# Fitting a minibinder to a YCII-related protein

An arginine set in a loop, between an asparagine and a glutamate, distinguishes this site on a YCII-related domain-containing protein from Triparma. The site also includes a helical surface rich in basic residues and a strand bearing adjacent glycines.

Target sequence: MNQALSRVARVSVMVLSRRAFSAPPAPVPHYILTYPYPPTILEDRVPHRPGHVGLAKQHKAAGTLLYAGGLSSPLSSTSNRELPTEGVFLFNCEKAAEEFIEDDPYVKSGVVDRAGITIREWACVVTP

Starting binder, 63 residues in length: MRLKRRAERALRRVKRRYGLSGLTDRHIRIFRDIEFPDWLADNPDAGLDSDEDYEAAAIETIF

A model of the two together, with the target as the first chain:
Amino acid sequence: MNQALSRVARVSVMVLSRRAFSAPPAPVPHYILTYPYPPTILEDRVPHRPGHVGLAKQHKAAGTLLYAGGLSSPLSSTSNRELPTEGVFLFNCEKAAEEFIEDDPYVKSGVVDRAGITIREWACVVTP
Amino acid sequence: MRLKRRAERALRRVKRRYGLSGLTDRHIRIFRDIEFPDWLADNPDAGLDSDEDYEAAAIETIF
């Protein structure tokens, strides 16, 4: 009984203390979804790209997908760049990123290997 | 037809500028005939006046 009340009081004090000291704004949580693309992505995506783009538009309209695009091979490479090597999607909501994977024709078809997909939290500390 | 041909040339310029060796003639035809028309349908109010406008559309589509 007393321990439970003490824990609640400690949590309340911690939250208040952070606010009261004018701490820097908390980072806005962002979630980076990364797809590994096969070398054949530009052929393999063709029948699935309309559904994939439509899904991206739905999440953009919902305000959950902030940026989407592809990466080339590393800029430090002295050879010709390969494009695209990865898909990168920035979300403001982890659940939205998870739903995107579940609904994506690229994933459902196996064009993108689900096992290689990652979601990582990005703590945005320097913002526009 | 004229817009597609201009878009194709724009993608070929993008390929040369960025050294995109993996972008084959087949990929360029897919862009011209399928993906650029889809881009036009998705962007009915887009200004396509300059070569740079077509290159931007090509970059947006490929990535």

All structures and binding changes described here are computed predictions, not experimental observations. Each round alters the working design, the best binder so far.

## Round 1: I30T, D42L, T61V

In silico, I30T, D42L and T61V should lower affinity. In the starting binder, Ile30 rests on target Val46, Asp42 forms a salt bridge with target Lys57, and Thr61 makes backbone hydrogen bonds with target Arg45 and Arg49. Losing the charge pair or the hydrophobic contact could be costly, but the variant cannot be placed reliably, and it is set aside.

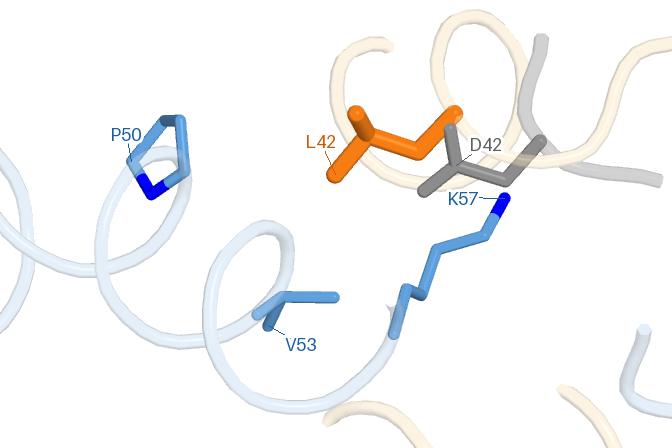
D42L near target Pro50, Val53 and Lys57, with the old side chain gray, the new one orange and target residues blue. Dashes in these pictures mark polar contacts in a single prediction; the discussion ignores those that don't recur across predictions.

## Round 2: L23R, I62T, F63Y

When L23R, I62T and F63Y are introduced, predicted binding declines sharply. Beforehand, binder Leu23 grazes target Leu42, Ile62 has a backbone hydrogen bond to target Arg45, and Phe63 lies against target Gly70 and Pro84. Every substitution adds polarity, but without a trustworthy structure none can be singled out. The starting design stays.

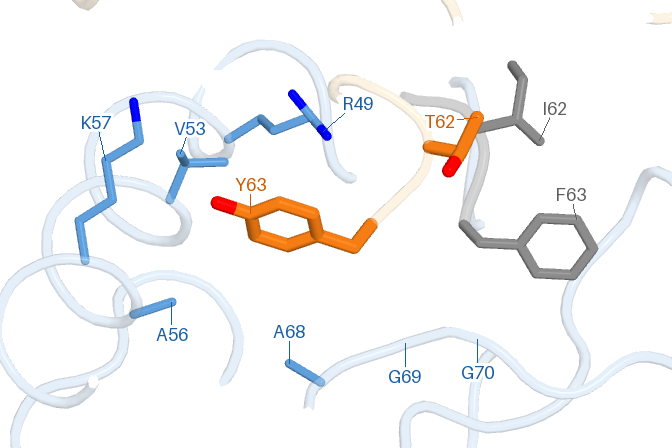
F63Y and I62T, with target residues including Arg49, Val53 and Gly70.

## Round 3: L23F, I34L, E35L

With L23F, I34L and E35L, computed affinity diminishes, and the set is dropped. Binder Leu23 and Ile34 only brush target Leu42 and Val46, whereas Glu35 pairs with target Arg45 and leans on Arg49. The new binding geometry is uncertain, though leucine cannot replace that salt bridge.

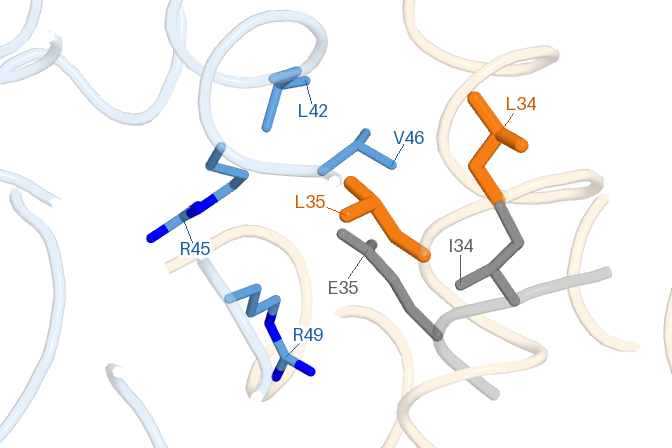
E35L and I34L with target Leu42, Arg45, Val46 and Arg49.

## Round 4: E35Q

As for E35Q, the binder is predicted to end up binding far worse. Glutamine keeps the approximate shape of glutamate but lacks its charge. No dependable complex emerges, yet this lone substitution suggests that target Arg45 and Arg49 favor an acidic partner. The binder keeps Glu35.

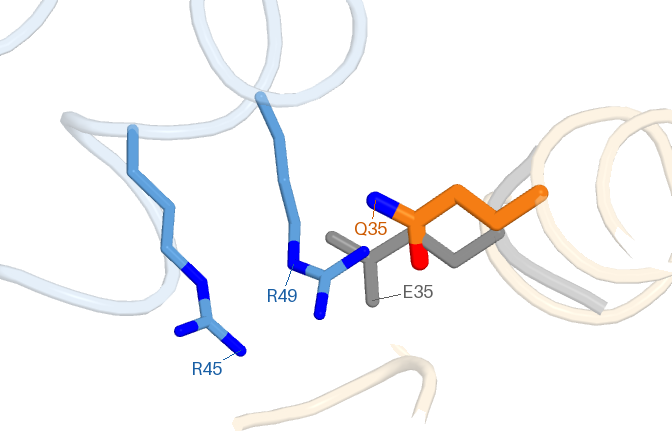
E35Q with target Arg45 and Arg49.

## Round 5: D38S

The D38S variant's modelled engagement with the target likely fades. Binder Asp38 scarcely reaches target Pro50, and the serine's placement is unresolved, so direct contacts do not explain the loss. Negative charge near the basic helical surface may help at a distance. The substitution is not kept.

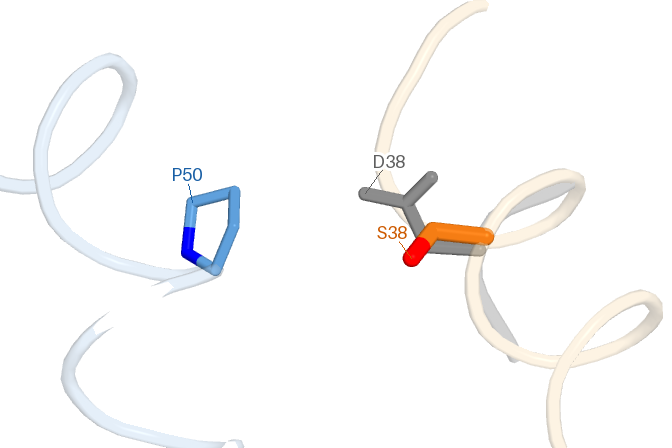
D38S near target Pro50, with the variant laid onto the earlier design's pose.

## Round 6: I30L, D42E, E60Q

In silico, I30L, D42E and E60Q should leave affinity about the same. Binder Leu30 adds target Glu43 to the existing Val46 contact. Binder Glu42 trades the salt bridge to target Lys57 for a backbone hydrogen bond and meets Val53, while position 60 still skims target Arg49. Elsewhere, binder Tyr18 and Ile34 engage target Arg81 and Val46, respectively. Gains and losses may cancel, and the starting design remains.

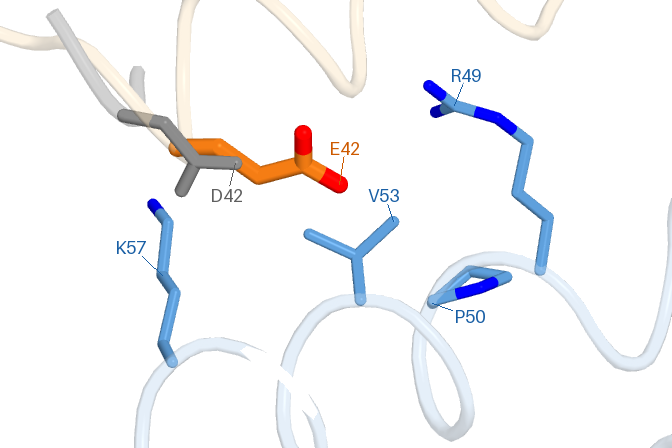
D42E with target Arg49, Pro50, Val53 and Lys57.

## Round 7: Y18D, S21D

When Y18D and S21D are introduced, predicted binding improves, and both enter the working design. Old and new side chains alike sit at the fringe of target Arg81, with binder Asp21 also approaching target Asn80. No firm contact accounts for the gain, though attraction between the acids and the arginine is plausible.

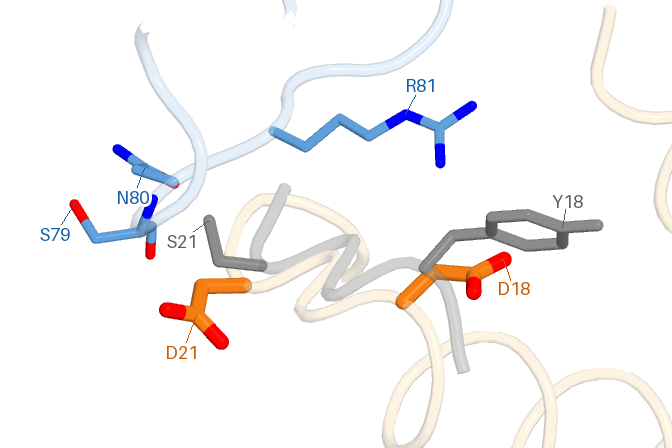
Y18D and S21D with target Ser79, Asn80 and Arg81.

## Round 8: D38E

With D38E, computed affinity improves over the working design. Where aspartate hardly meets target Pro50, glutamate settles against it and forms a salt bridge with target Arg49. The extra methylene seems to supply useful reach. Binder Phe63 loses contact with target Leu71, but the substitution is carried forward.

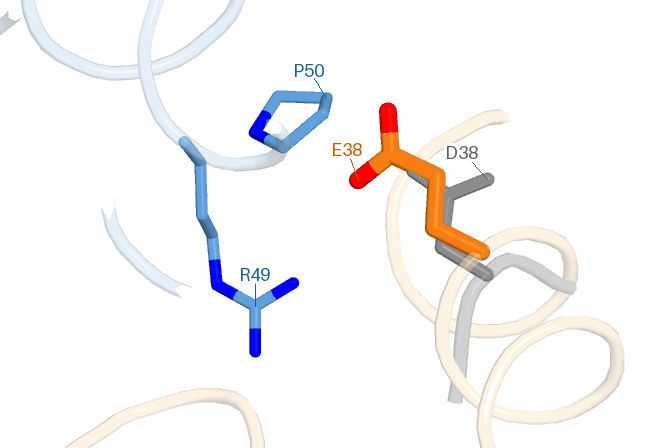
D38E with target Arg49 and Pro50.

## Round 9: Y54W, A58V, T61I

As for Y54W, A58V and T61I, the binder is expected to bind better, and all are retained. Binder positions 54 and 58 make no lasting target contact before or after. Position 61 keeps its backbone hydrogen bond to target Arg45 and regains one to Arg49.

Elsewhere, binder Asp18 now holds target Arg81 through packing, a salt bridge and a hydrogen bond between backbones, while binder Glu38 loses its salt bridge. The larger hydrophobic side chains may reseat the binder's third helix, although their separate effects are unknown.

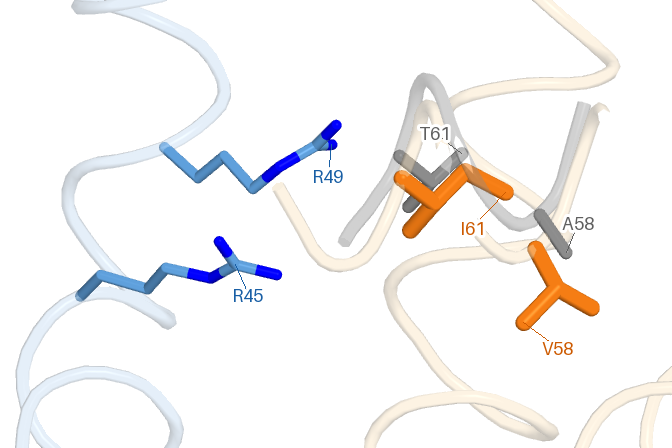
T61I and A58V with target Arg45 and Arg49.

## Round 10: D21A, I59A

With D21A and I59A, modelled engagement likely fades steeply, so neither is kept. Binder position 21 loses its light touch on target Asn80, and position 59 its touch on target Arg81. Binder Phe63 also leaves target Gly70 and Ser72, although binder Arg26 gains a salt bridge to target Glu43. The trimmed side chains may have been supporting neighboring contacts.

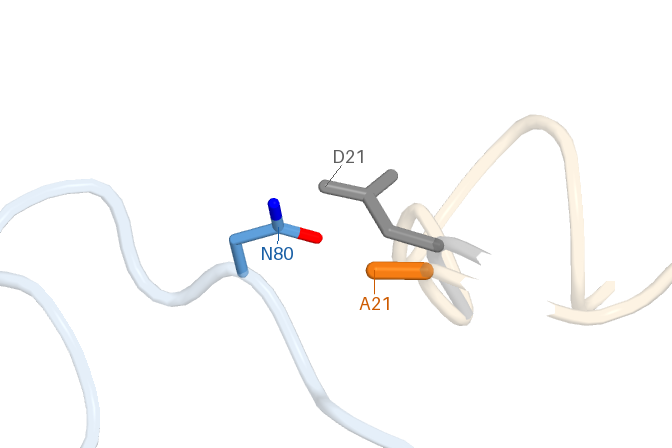
D21A with target Asn80.

## Round 11: A7F, F31L, F63Y

In silico, A7F, F31L and F63Y should raise affinity, and they join the working design. Binder position 7 still lacks a steady target contact, and Leu31 just reaches target Arg45. Binder Tyr63 preserves the phenylalanine's contacts with target Gly70, Arg81 and Pro84, exchanges Ser72 for Leu83, and hydrogen-bonds to the Glu82 backbone.

Binder Asp21 gains a backbone hydrogen bond to target Asn80, while binder Arg26 and Glu35 gain salt bridges to target Glu43 and Arg49. The tyrosine hydroxyl is an appealing explanation, but it is not isolated here, and round 2 shows that it does not guarantee a gain.

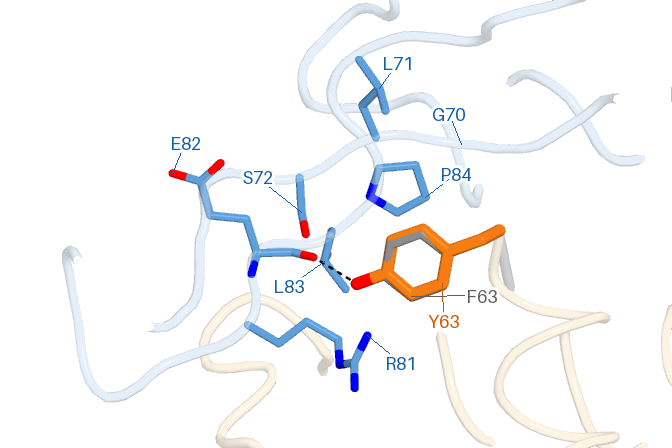
F63Y with target residues including Gly70, Glu82, Leu83 and Pro84.

## Round 12: D18T, E38D, E60L

When D18T, E38D and E60L are introduced, predicted binding declines. Binder Thr18 retains the packing and backbone bond with target Arg81 but not the salt bridge. Binder Asp38 withdraws from target Pro50, and position 60 stays marginal to target Arg49. Backbone bonds to target Asn80 also disappear, though binder Asp21 finds another hydrogen bond to it. Lost charge and reach may both contribute, and the working design stands.

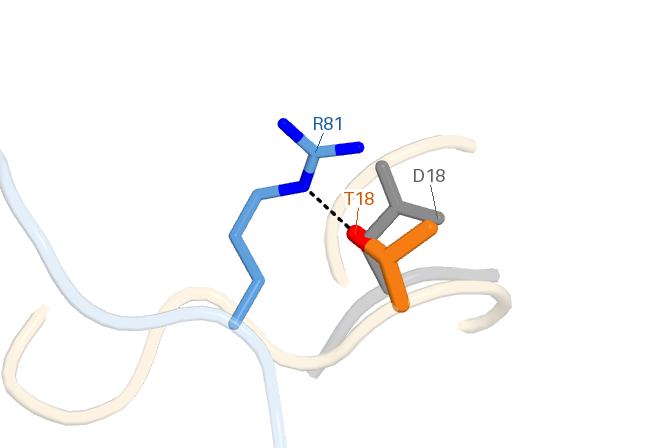
D18T with target Arg81.

## Round 13: I62Y, Y63R

With I62Y and Y63R, computed affinity is greatly diminished, and the pair is discarded. Binder Ile62 and Tyr63 both lie against target Pro84. A bulkier residue followed by a flexible cation may fit poorly there, especially near target Arg81, but the variant's position is too uncertain to tell.

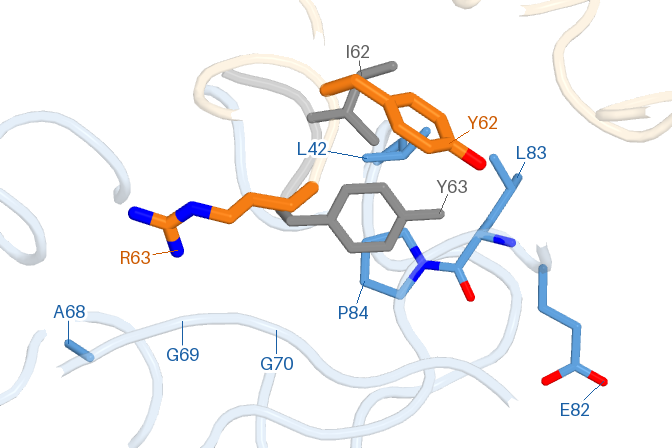
Y63R and I62Y laid onto the earlier design's pose, with target residues including Gly70, Glu82, Leu83 and Pro84.

## Round 14: D21R, G22S, E38R

As for D21R, G22S and E38R, the binder is predicted to bind worse. Binder Ser22 gains a hydrogen bond to target Glu82, and Arg38 bonds to the backbone of target Val46 while still touching Pro50. However, binder positions 20 and 21 lose their backbone bonds to the target loop. Replacing acids with arginines opposite a basic surface probably outweighs the additions. None is kept.

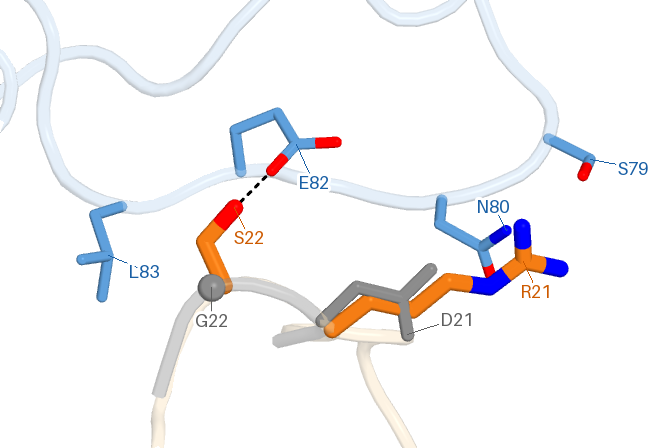
D21R and G22S with target Ser79, Asn80, Glu82 and Leu83.

## Round 15: D18Y, Y63F

With D18Y and Y63F, both returns to starting residues, modelled engagement likely weakens greatly. Binder Tyr18 merely grazes target Arg81, and Leu20 loses its backbone bonds to that loop. Binder Phe63 still touches target Gly70 and Pro84 but lacks the tyrosine's hydrogen bonds and its contacts with target Arg81 and Leu83. These positions appear to secure the loop jointly, and neither reversion is adopted.

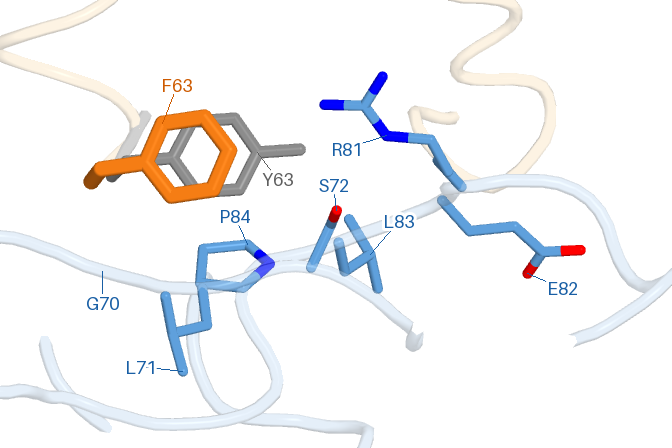
Y63F with target residues including Gly70, Arg81, Glu82 and Pro84.

## Round 16: L23F, I30L, E60L

In silico, L23F, I30L and E60L should lower affinity substantially. Each adds a contact: binder Phe23 reaches target Leu42 as well as Leu83, Leu30 reaches target Val46 as well as Glu43, and Leu60 forms a backbone hydrogen bond with target Arg49. Meanwhile, backbone bonds to target Asn80 give way to a different hydrogen bond, and binder Tyr63 leaves target Leu83. A disturbed fit at the loop may contribute, though the contacts do not fully explain so large a loss.

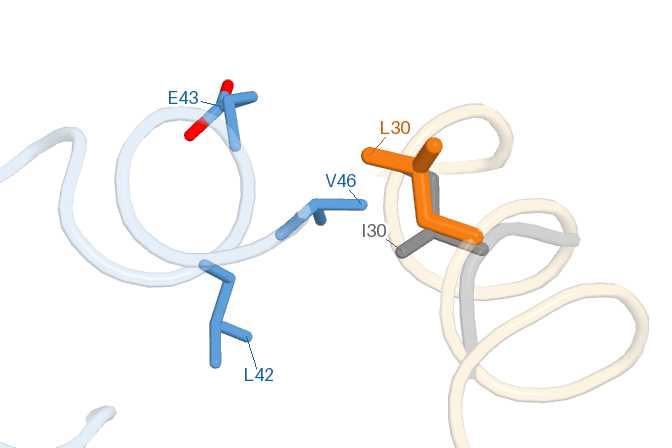
I30L with target Leu42, Glu43 and Val46.

## The final design

The best design comes from round 11 and is predicted to bind far better than the start. It carries A7F, Y18D, S21D, F31L, D38E, Y54W, A58V, T61I and F63Y.

Final sequence: MRLKRRFERALRRVKRRDGLDGLTDRHIRILRDIEFPEWLADNPDAGLDSDEDWEAAVIEIIY

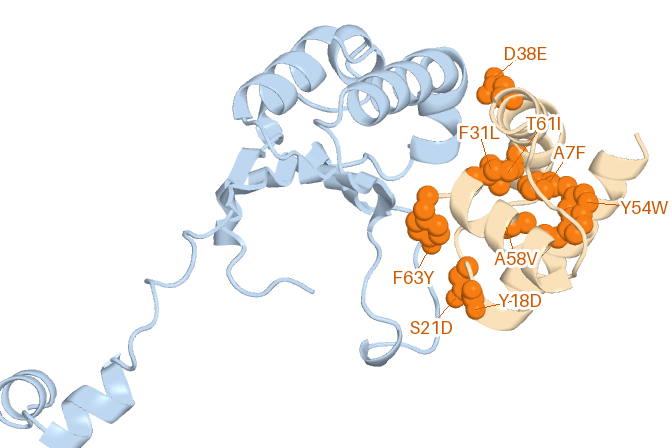
The final complex, with the target pale blue, the binder pale orange and side chains that differ from the start as orange spheres.

## What this target wants

The predictions favor acids facing the target's basic helical surface: binder Glu35 against target Arg45 and Arg49, a long acid at binder position 38 beside target Pro50, and an acid at position 42 near target Lys57. Binder Arg26, His27, Ile30 and Ile34 complete this face over target Leu42, Glu43 and Val46.

At target Asn80 and Arg81, they favor aspartates at binder positions 18 and 21, with backbone bonds from Leu20. At the binder's C-terminus, they favor isoleucines at 61 and 62, followed by a tyrosine spanning target Gly70 and the loop.

They disfavor neutralizing or reversing the binder's acids, replacing its terminal pair with tyrosine and arginine, and gaining peripheral contacts at the expense of backbone bonds to the loop. Only binder positions 35 and 38 are varied alone, so the other preferences are less certain.